Fitting a minibinder to a charged, helical surface

How can a small protein hold on to a surface rich in lysine, arginine and acidic side chains, all of them comfortable in water? That is the problem posed by this site on a Cthe_2314 family HEPN domain-containing protein from Staphylococcaceae. A 79-residue minibinder faces its helices and loops with a set of strands. None of these binders has been made or tested, and all structures and binding effects are predictions.

Target sequence: MLVNRMNLLMRNYAYTMFYYNQYIPDEVWHKSPGSIGQSVELFPNFNDEDYTKHFNFNYFSEYFFLQGFSIFELLGQLIVNLYDIKLNEDYISFHKAVNKLKSKNKTKFYELDMVRKSNEFKMASRHRNYITHNQHPQFISSGITKDGSGMVAVGIGEYTPSIKVKEIMDGMLICLEKIIEILNDKKIKLKYIRIICFV

Starting binder: MKKYSKLYVYMYEPDTVLVEFIDENGRSAGLSYEVPLKDAVKYIVDKAKENGKDITPEEVKNEIKSAQETGDDFTFELN

Predicted complex (target, then binder):
């Protein structure tokens, strides 16, 4: 189960990087006034092919984050089983499993707590929340407008450039690797995370 | 609008709570939010109300106070 989930994660990472490595000029995501006099222009540095690269990058990166947090939830279930944690409730989460671990194994609790409080974990969690919570740039047509009303779509909208998304993706992988290493006292094989660096 | 069955809350940092949303199937999809302690009561009351549950600020204050004293977490049912 975990191995299959990690394989899907690495597949989404590879597709995301395929489009990322072609370069997406989205660090400047709006311009006001636009080049033809409109009140705002979105993605002023895009050529025609950049729209497809940006769409596909966003598509696969969103699945990468969704799958990554599903894996954290599986790691929560693994913690409960490895340390024989008794649950009084009808649900489990990664955070709840770590919190309950404190009374069973104080050392492993502190190691896992350090990972979940790291900047890398926090940035991944905030990005995951953004994907789910905010009026959904899950598809280009729903999240990022191409005309002057882009400021109207949010008026308050944040945009995370592709380079920053890639940094957050890499940070999440570091967190997953650390958690698996912490839990792997020779009982879990870590053979899949290390192959994602470029291929 | 998504429906959640529970809010799971715990003291994350001395001045911050973590609020985790649990869906109707008892699953967390990694939806967890760092909320400043000074804003936690309003945030939790507002999120419960968004999910059709009226809880009082006093109920939330009492649970946070208990969590601060014991180091325990707590859960609000939203159904």
């Amino acid at each position: 189960m975990l191995v299959n989930r990690m394989n899907l994660l690495m597949r989404n990472y590879a597709y995301t990087m395929f489009y990322y490595n072609q370069y997406i000029p989205d660090e400047v995501w709006h311009k006001s006034p636009g080049s033809i006099g409109q009140s705002v222009e979105l993605f002023p540095n895009f050529n025609d092919e950049d729209y497809t690269k940006h769409f596909n990058f966003n598509y696969f990166s969103e699945y990468f984050f969704l799958q990554g947090f599903s894996i954290f939830e599986l790691l929560g279930q693994l913690i409960v089983n490895l340390y024989d944690i008794k649950l009084n409730e009808d649900y489990i989460s990664f955070h709840k499993a770590v919190n309950k671990l404190k009374s069973k194994n104080k050392t492993k609790f502190y190691e896992l707590d350090m990972v979940r409080k790291s900047n890398e974990f926090k940035m991944a969690s905030r990005h995951r929340n953004y994907i789910t919570h905010n009026q959904h740039p899950q598809f280009i047509s729903s999240g990022i407008t191409k005309d002057g009303s882009g400021m109207v779509a949010v008026g308050i909208g944040e945009y995370t450039p592709s380079i920053k998304v890639k940094e957050i993706m890499d940070g999440m992988l570091i967190c997953l690797e650390k958690i698996i290493e912490i839990l792997n006292d020779k009982k879990i094989k870590l053979k899949y995370i290390r192959i994602i660096c470029f291929v | 609008m998504k429906k959640y069955s529970k809010l799971y809350v715990y003291m994350y940092e001395p001045d911050t709570v973590l609020v985790e949303f649990i869906d109707e199937n008892g699953r967390s999809a990694g939806l967890s939010y760092e909320v400043p302690l000074k804003d936690a009561v309003k945030y939790i009351v507002d999120k419960a109300k968004e999910n059709g549950k009226d809880i009082t600020p006093e109920e939330v204050k009492n649970e946070i106070k208990s969590a601060q004293e014991t180091g325990d977490d707590f859960t609000f049912e939203l159904n």

Every substitution is in the binder, and each candidate is compared with the working design, the best so far.

1. What does G30V do to a loop glycine that only grazes the target's F69, E73, R128 and N129? Predicted binding is weaker. The valine finds no lasting contact and the binder shifts, losing hydrogen bonds from its Y8 and Y10 to the target's N99 and H95. A branched side chain may be hard to accommodate here.

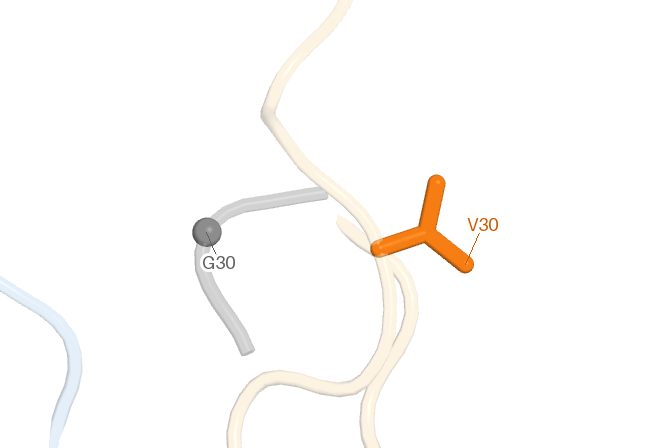
G30V, with the old binder laid onto the new pose, the old residue gray and the new orange; target residues, blue in these close-ups, are too distant to appear. Only one of the repeated predictions is pictured each time, with dashes for its possible hydrogen bonds; some don't hold up in repeat predictions, and the text doesn't count them.

2. E34 on strand 3 touches the target's K122 and forms a salt bridge with R126, while the binder's loop residue D73 brushes target N99 and K100. How does E34D with D73Q fare? The predicted loss is large, and no reliable binding arrangement emerges. Shortening one acid or neutralizing the other could be responsible.

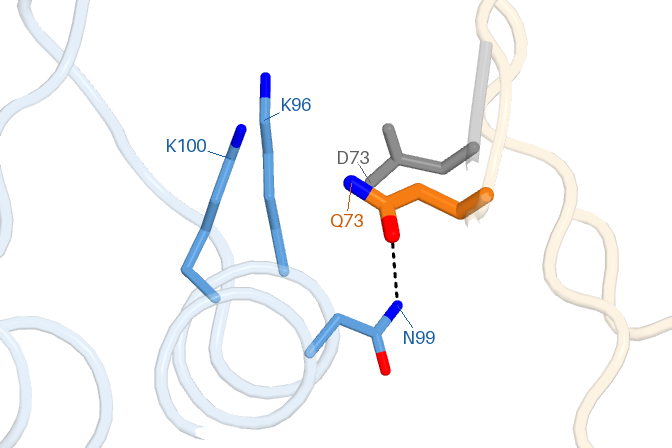
D73Q with target K96, N99 and K100.

3. On strand 1, Y8 lies against the target's Y91, H95 and K96 and hydrogen-bonds to N99. What follows from Y8H? It is predicted to weaken binding. Histidine keeps only the K96 contact, perhaps because its smaller, more polar ring covers this patch poorly.

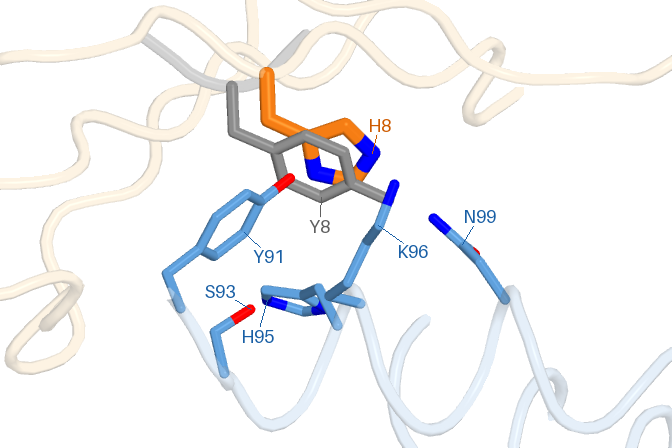
Y8H with target Y91, S93, H95, K96 and N99.

4. Loop residue G26 skims the target's Y91 and I92, and N51 in the helix has no steady contact. What comes of G26N with N51Q? Predicted binding is stronger, and both enter the working design. N26 rests against target D90 and Y91 and hydrogen-bonds to D90, while Q51 stays off the interface. The new contacts might help, but the pairing leaves the credit unassigned.

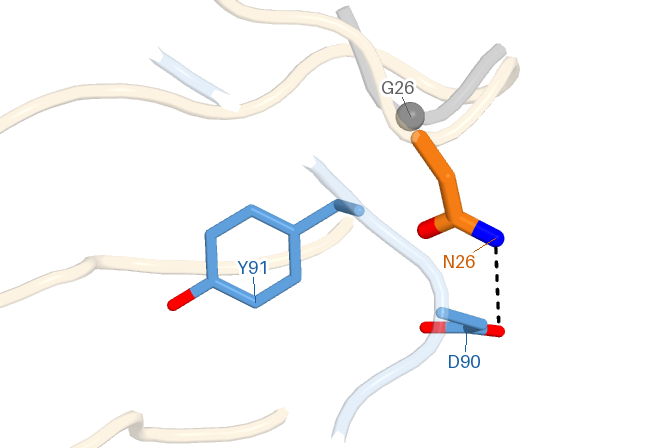
G26N with target D90 and Y91.

5. E20 on strand 2 hydrogen-bonds to the target's S93 while sitting near the like-charged target E73. How does the shorter acid of E20D compare? It is predicted to be severely damaging, leaving the binder's placement uncertain. The charge is unchanged, so glutamate's reach probably matters.

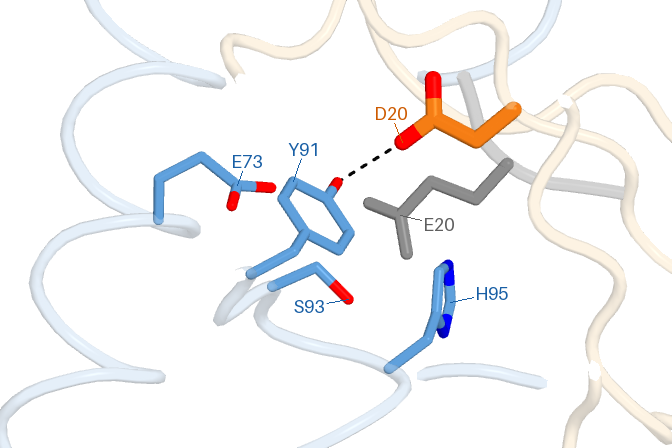
E20D with target E73, Y91, S93 and H95.

6. M11 has no steady target contact, whereas its loop neighbour Y12 touches the target's K117 and K122, hydrogen-bonds to the R116 backbone and uses its own backbone to bond to K117. What about M11F with Y12P? The pair brings a predicted gain and is carried forward. P12 retains only the backbone bond to K117, binder E13 gains a salt bridge to that lysine, and F11 has no steady contact. Either substitution may settle the loop into a useful shape.

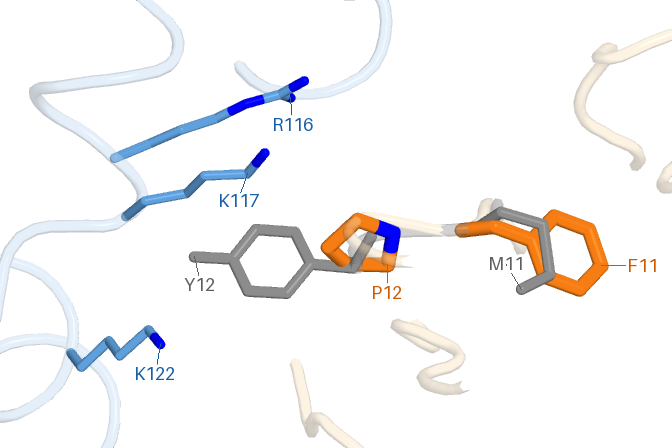
Y12P and M11F with target R116, K117 and K122.

7. The binder's D73 now forms a salt bridge with target K100. What does the extra methylene of D73E change? Predicted binding is much weaker. The bridge survives, but the binder moves, and its K6 and Y8 lose contact with target Y91. K6 also loses its salt bridge to target D90. The longer acid may satisfy K100 at the expense of the wider fit.

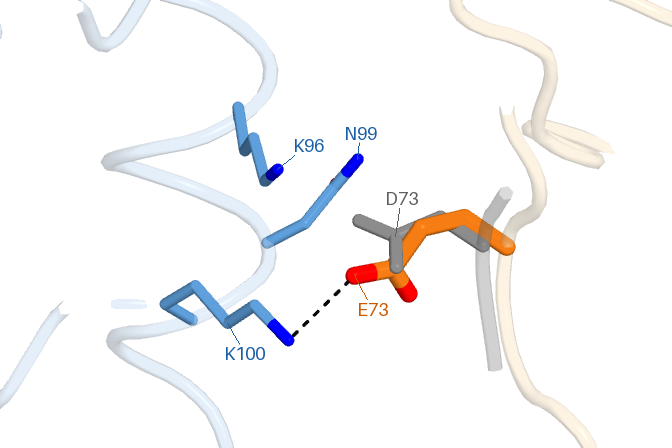
D73E with target K96, N99 and K100.

8. E13 pairs with the target's K117, and T75 on strand 4 touches and hydrogen-bonds to target Y91. What happens with E13Q and T75V? A large predicted loss follows. Q13 has no steady partner, and V75 still touches Y91 but lacks a hydroxyl to bond with it. Either missing polar interaction could account for this.

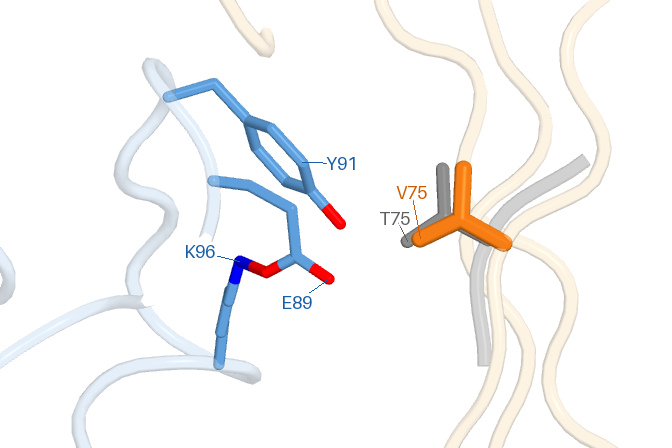
T75V with target E89, Y91 and K96.

9. K6 on strand 1 bridges to the target's D90 and lies along Y91, while E13 bridges to target K117. How does the binder respond to K6V with E13D? The pair is predicted to weaken binding greatly, and no dependable pose is found. Valine cannot form a salt bridge and aspartate may fall short of one, though their effects cannot be separated.

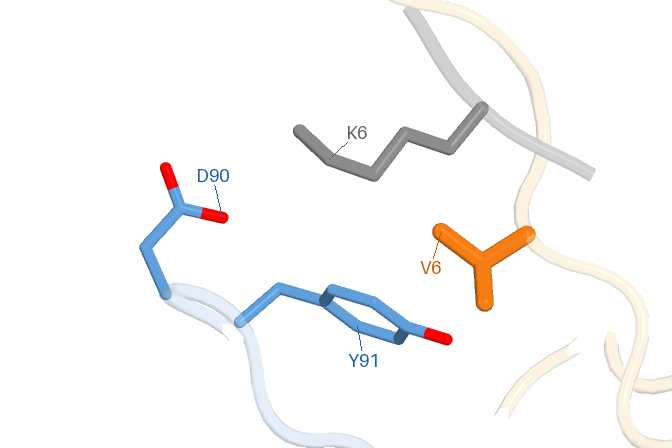
K6V with target D90 and Y91, the variant laid onto the earlier design's pose.

10. N26 touches the target's D90 and Y91 and hydrogen-bonds to D90. What if N26G restores the original glycine? The reversal is predicted to be tolerated, with little change, and the working design keeps N26. Glycine only skims target D90, Y91 and I92, so the asparagine's contacts appear to add little in this background.

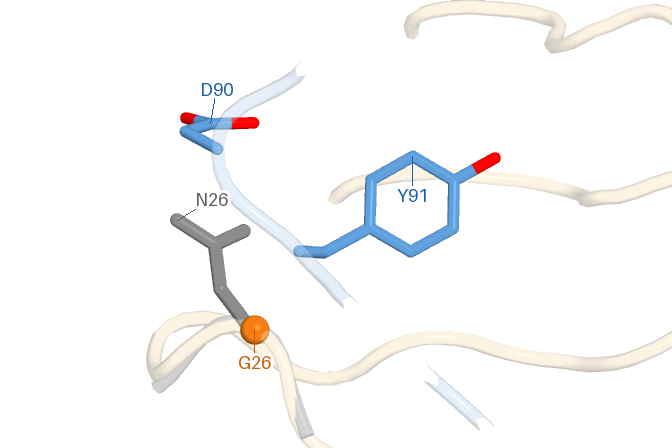
N26G with target D90 and Y91.

11. Y10 on strand 1 rests against the target's H95, N99 and R116, hydrogen-bonding to H95 and R116, and loop residue S28 touches target S93. Where do Y10T and S28Y lead? Predicted binding falls sharply. T10 merely brushes N99, while Y28 contacts target E73 and S93. Losing the broad tyrosine surface at 10 is a plausible cause, but the added bulk at 28 may contribute.

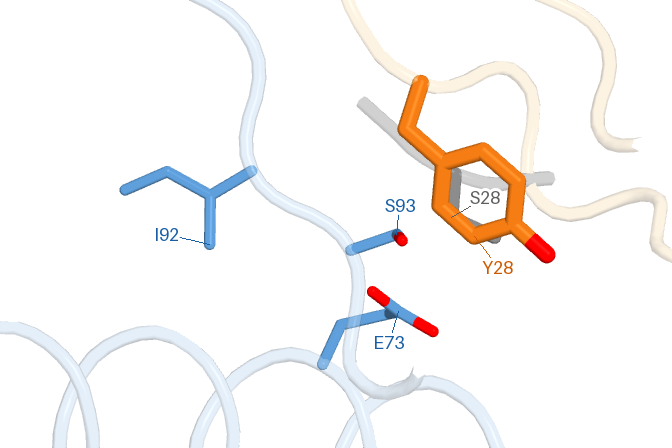
S28Y with target E73, I92 and S93.

12. Loop residue A29 makes a backbone hydrogen bond to the target's R128. What is the effect of A29P? It is predicted to be advantageous and joins the working design. The bond persists, and binder S28 gains contact with target E73. Proline restricts the backbone and may hold the loop ready for binding.

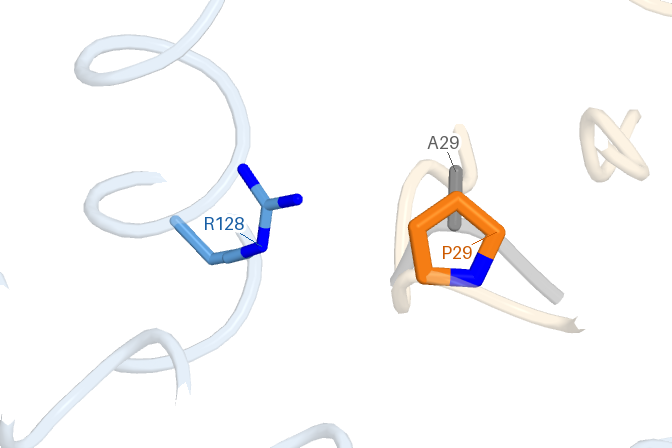
A29P with target R128.

13. K2, in a loop near the binder's start, just reaches the target's T132, and G30 grazes target F69, R128 and N129. What do K2D and G30T bring? Predicted binding is far weaker. D2 lightly touches target T132 and H133, and T30 adds backbone bonds to R128 and T132, but binder K6 loses its bridge to target D90. Like valine, threonine is branched and may strain the fit, although the charge reversal could also be responsible.

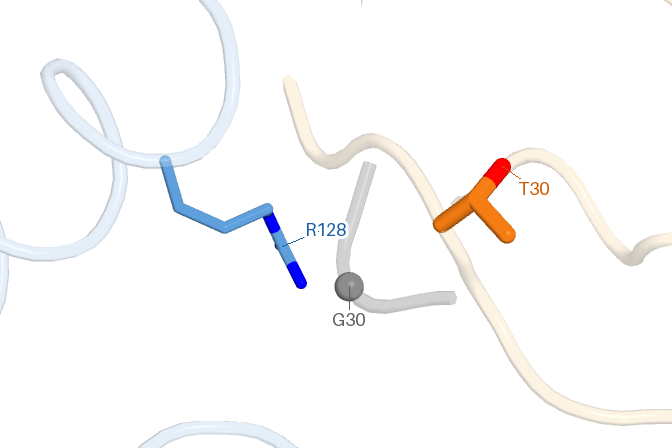
G30T with target R128, the old binder laid onto the new pose.

14. K6 still bridges to the target's D90 and lies along Y91. How does K6F alone perform? It is predicted to be highly damaging, with no trustworthy pose. Like valine, phenylalanine offers a nonpolar surface without a charge, suggesting that the pairing with D90 matters.

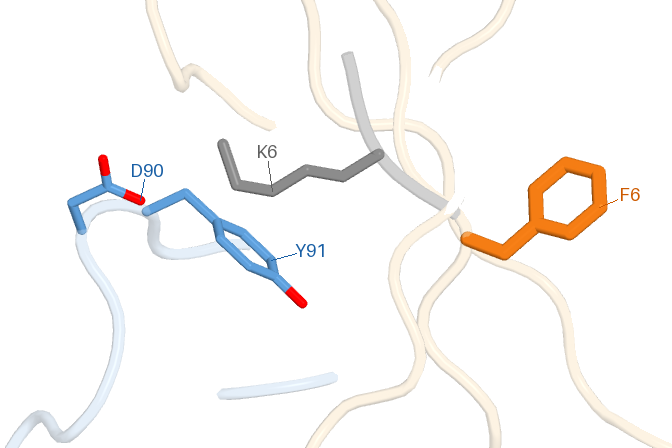
K6F with target D90 and Y91, the variant laid onto the earlier design's pose.

15. Y8 still contacts the target's Y91, H95, K96 and N99. What does an acid do here, in Y8E? The result is a large predicted loss. E8 forms a salt bridge with K96 and a hydrogen bond with Y91, but leaves H95 and N99, while binder Y10 loses its bonds to target H95 and R116. The new polar pairings apparently cannot replace the lost surface.

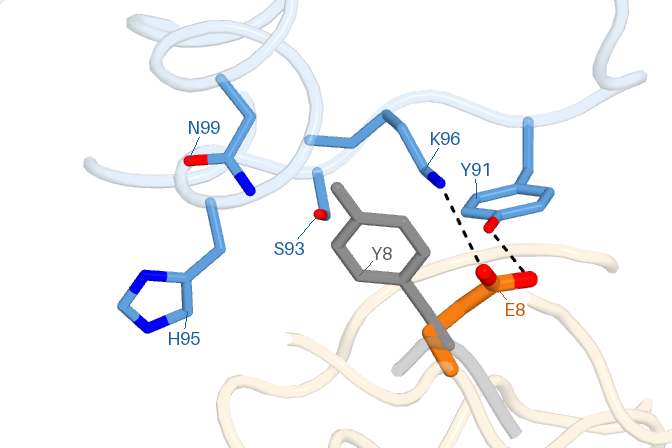
Y8E with target Y91, S93, H95, K96 and N99.

16. And what if Y8L puts leucine against those same target residues? Predicted binding is about the same, and the working design retains Y8. Leucine touches H95 and K96 without the N99 bond, and binder D73 gains a salt bridge to target K96. Histidine and glutamate both lost H95, so nonpolar coverage there seems more important than an aromatic ring.

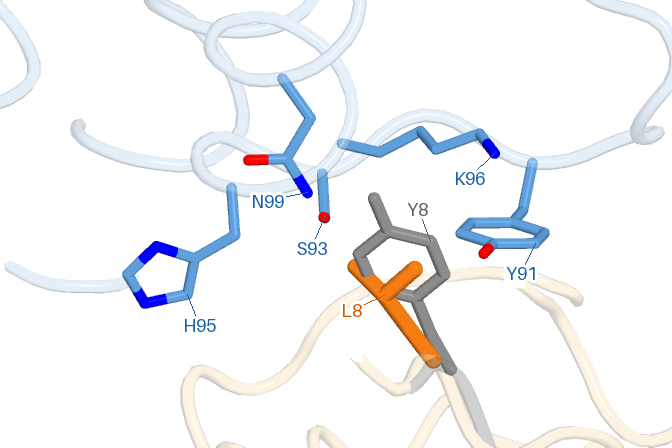
Y8L with target Y91, S93, H95, K96 and N99.

17. On strand 3, S32 hydrogen-bonds to the target's S125 and, through its backbone, to N129, while E34 now only grazes target K122. What results from S32K with E34Q? Predicted binding is much weaker, and the binder cannot be placed with confidence. Lysine may crowd the serine's space, and both substitutions make the binder more positive beside a basic surface.

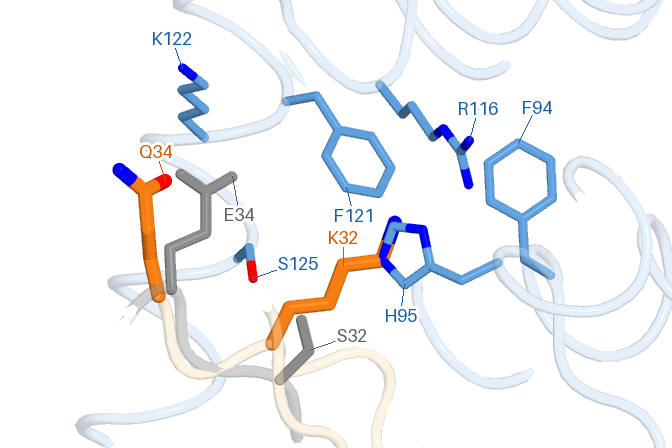
S32K and E34Q with target F94, H95, R116, F121, K122 and S125, the variant laid onto the earlier design's pose.

The best design overall is candidate 12, carrying M11F, Y12P, G26N, A29P and N51Q. Its predicted binding is far stronger than the starting binder's, and its interface is modelled with confidence.

Final binder: MKKYSKLYVYFPEPDTVLVEFIDENNRSPGLSYEVPLKDAVKYIVDKAKEQGKDITPEEVKNEIKSAQETGDDFTFELN

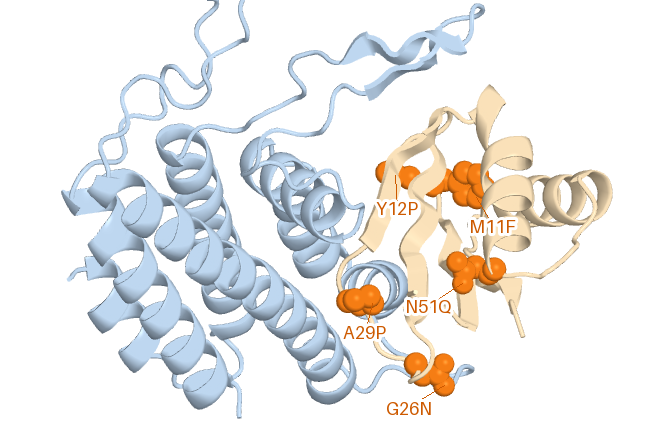
The final complex, with the target pale blue, the binder pale orange and side chains that differ from the start as orange spheres.

What, then, does this target want? The predictions favor nonpolar coverage of its H95 and K96, from tyrosine or leucine at binder position 8, alongside Y10 reaching toward target R116. They also favor charged side chains of the right length: binder K6 for target D90, E20 for S93 and D73 for K100. Binder E13, S32 and T75 supply polar contacts to target K117, S125 and Y91, though these positions, like 10, were changed only in pairs. In the loops, the predictions favor proline at 29, glycine at 30 and F11 together with P12.

They argue against histidine or glutamate at 8, nonpolar replacements at 6, a branched residue at 30, and shortening the acid at 20 or lengthening the one at 73. A new hydrogen bond or salt bridge appears worthwhile only when the rest of the fit survives.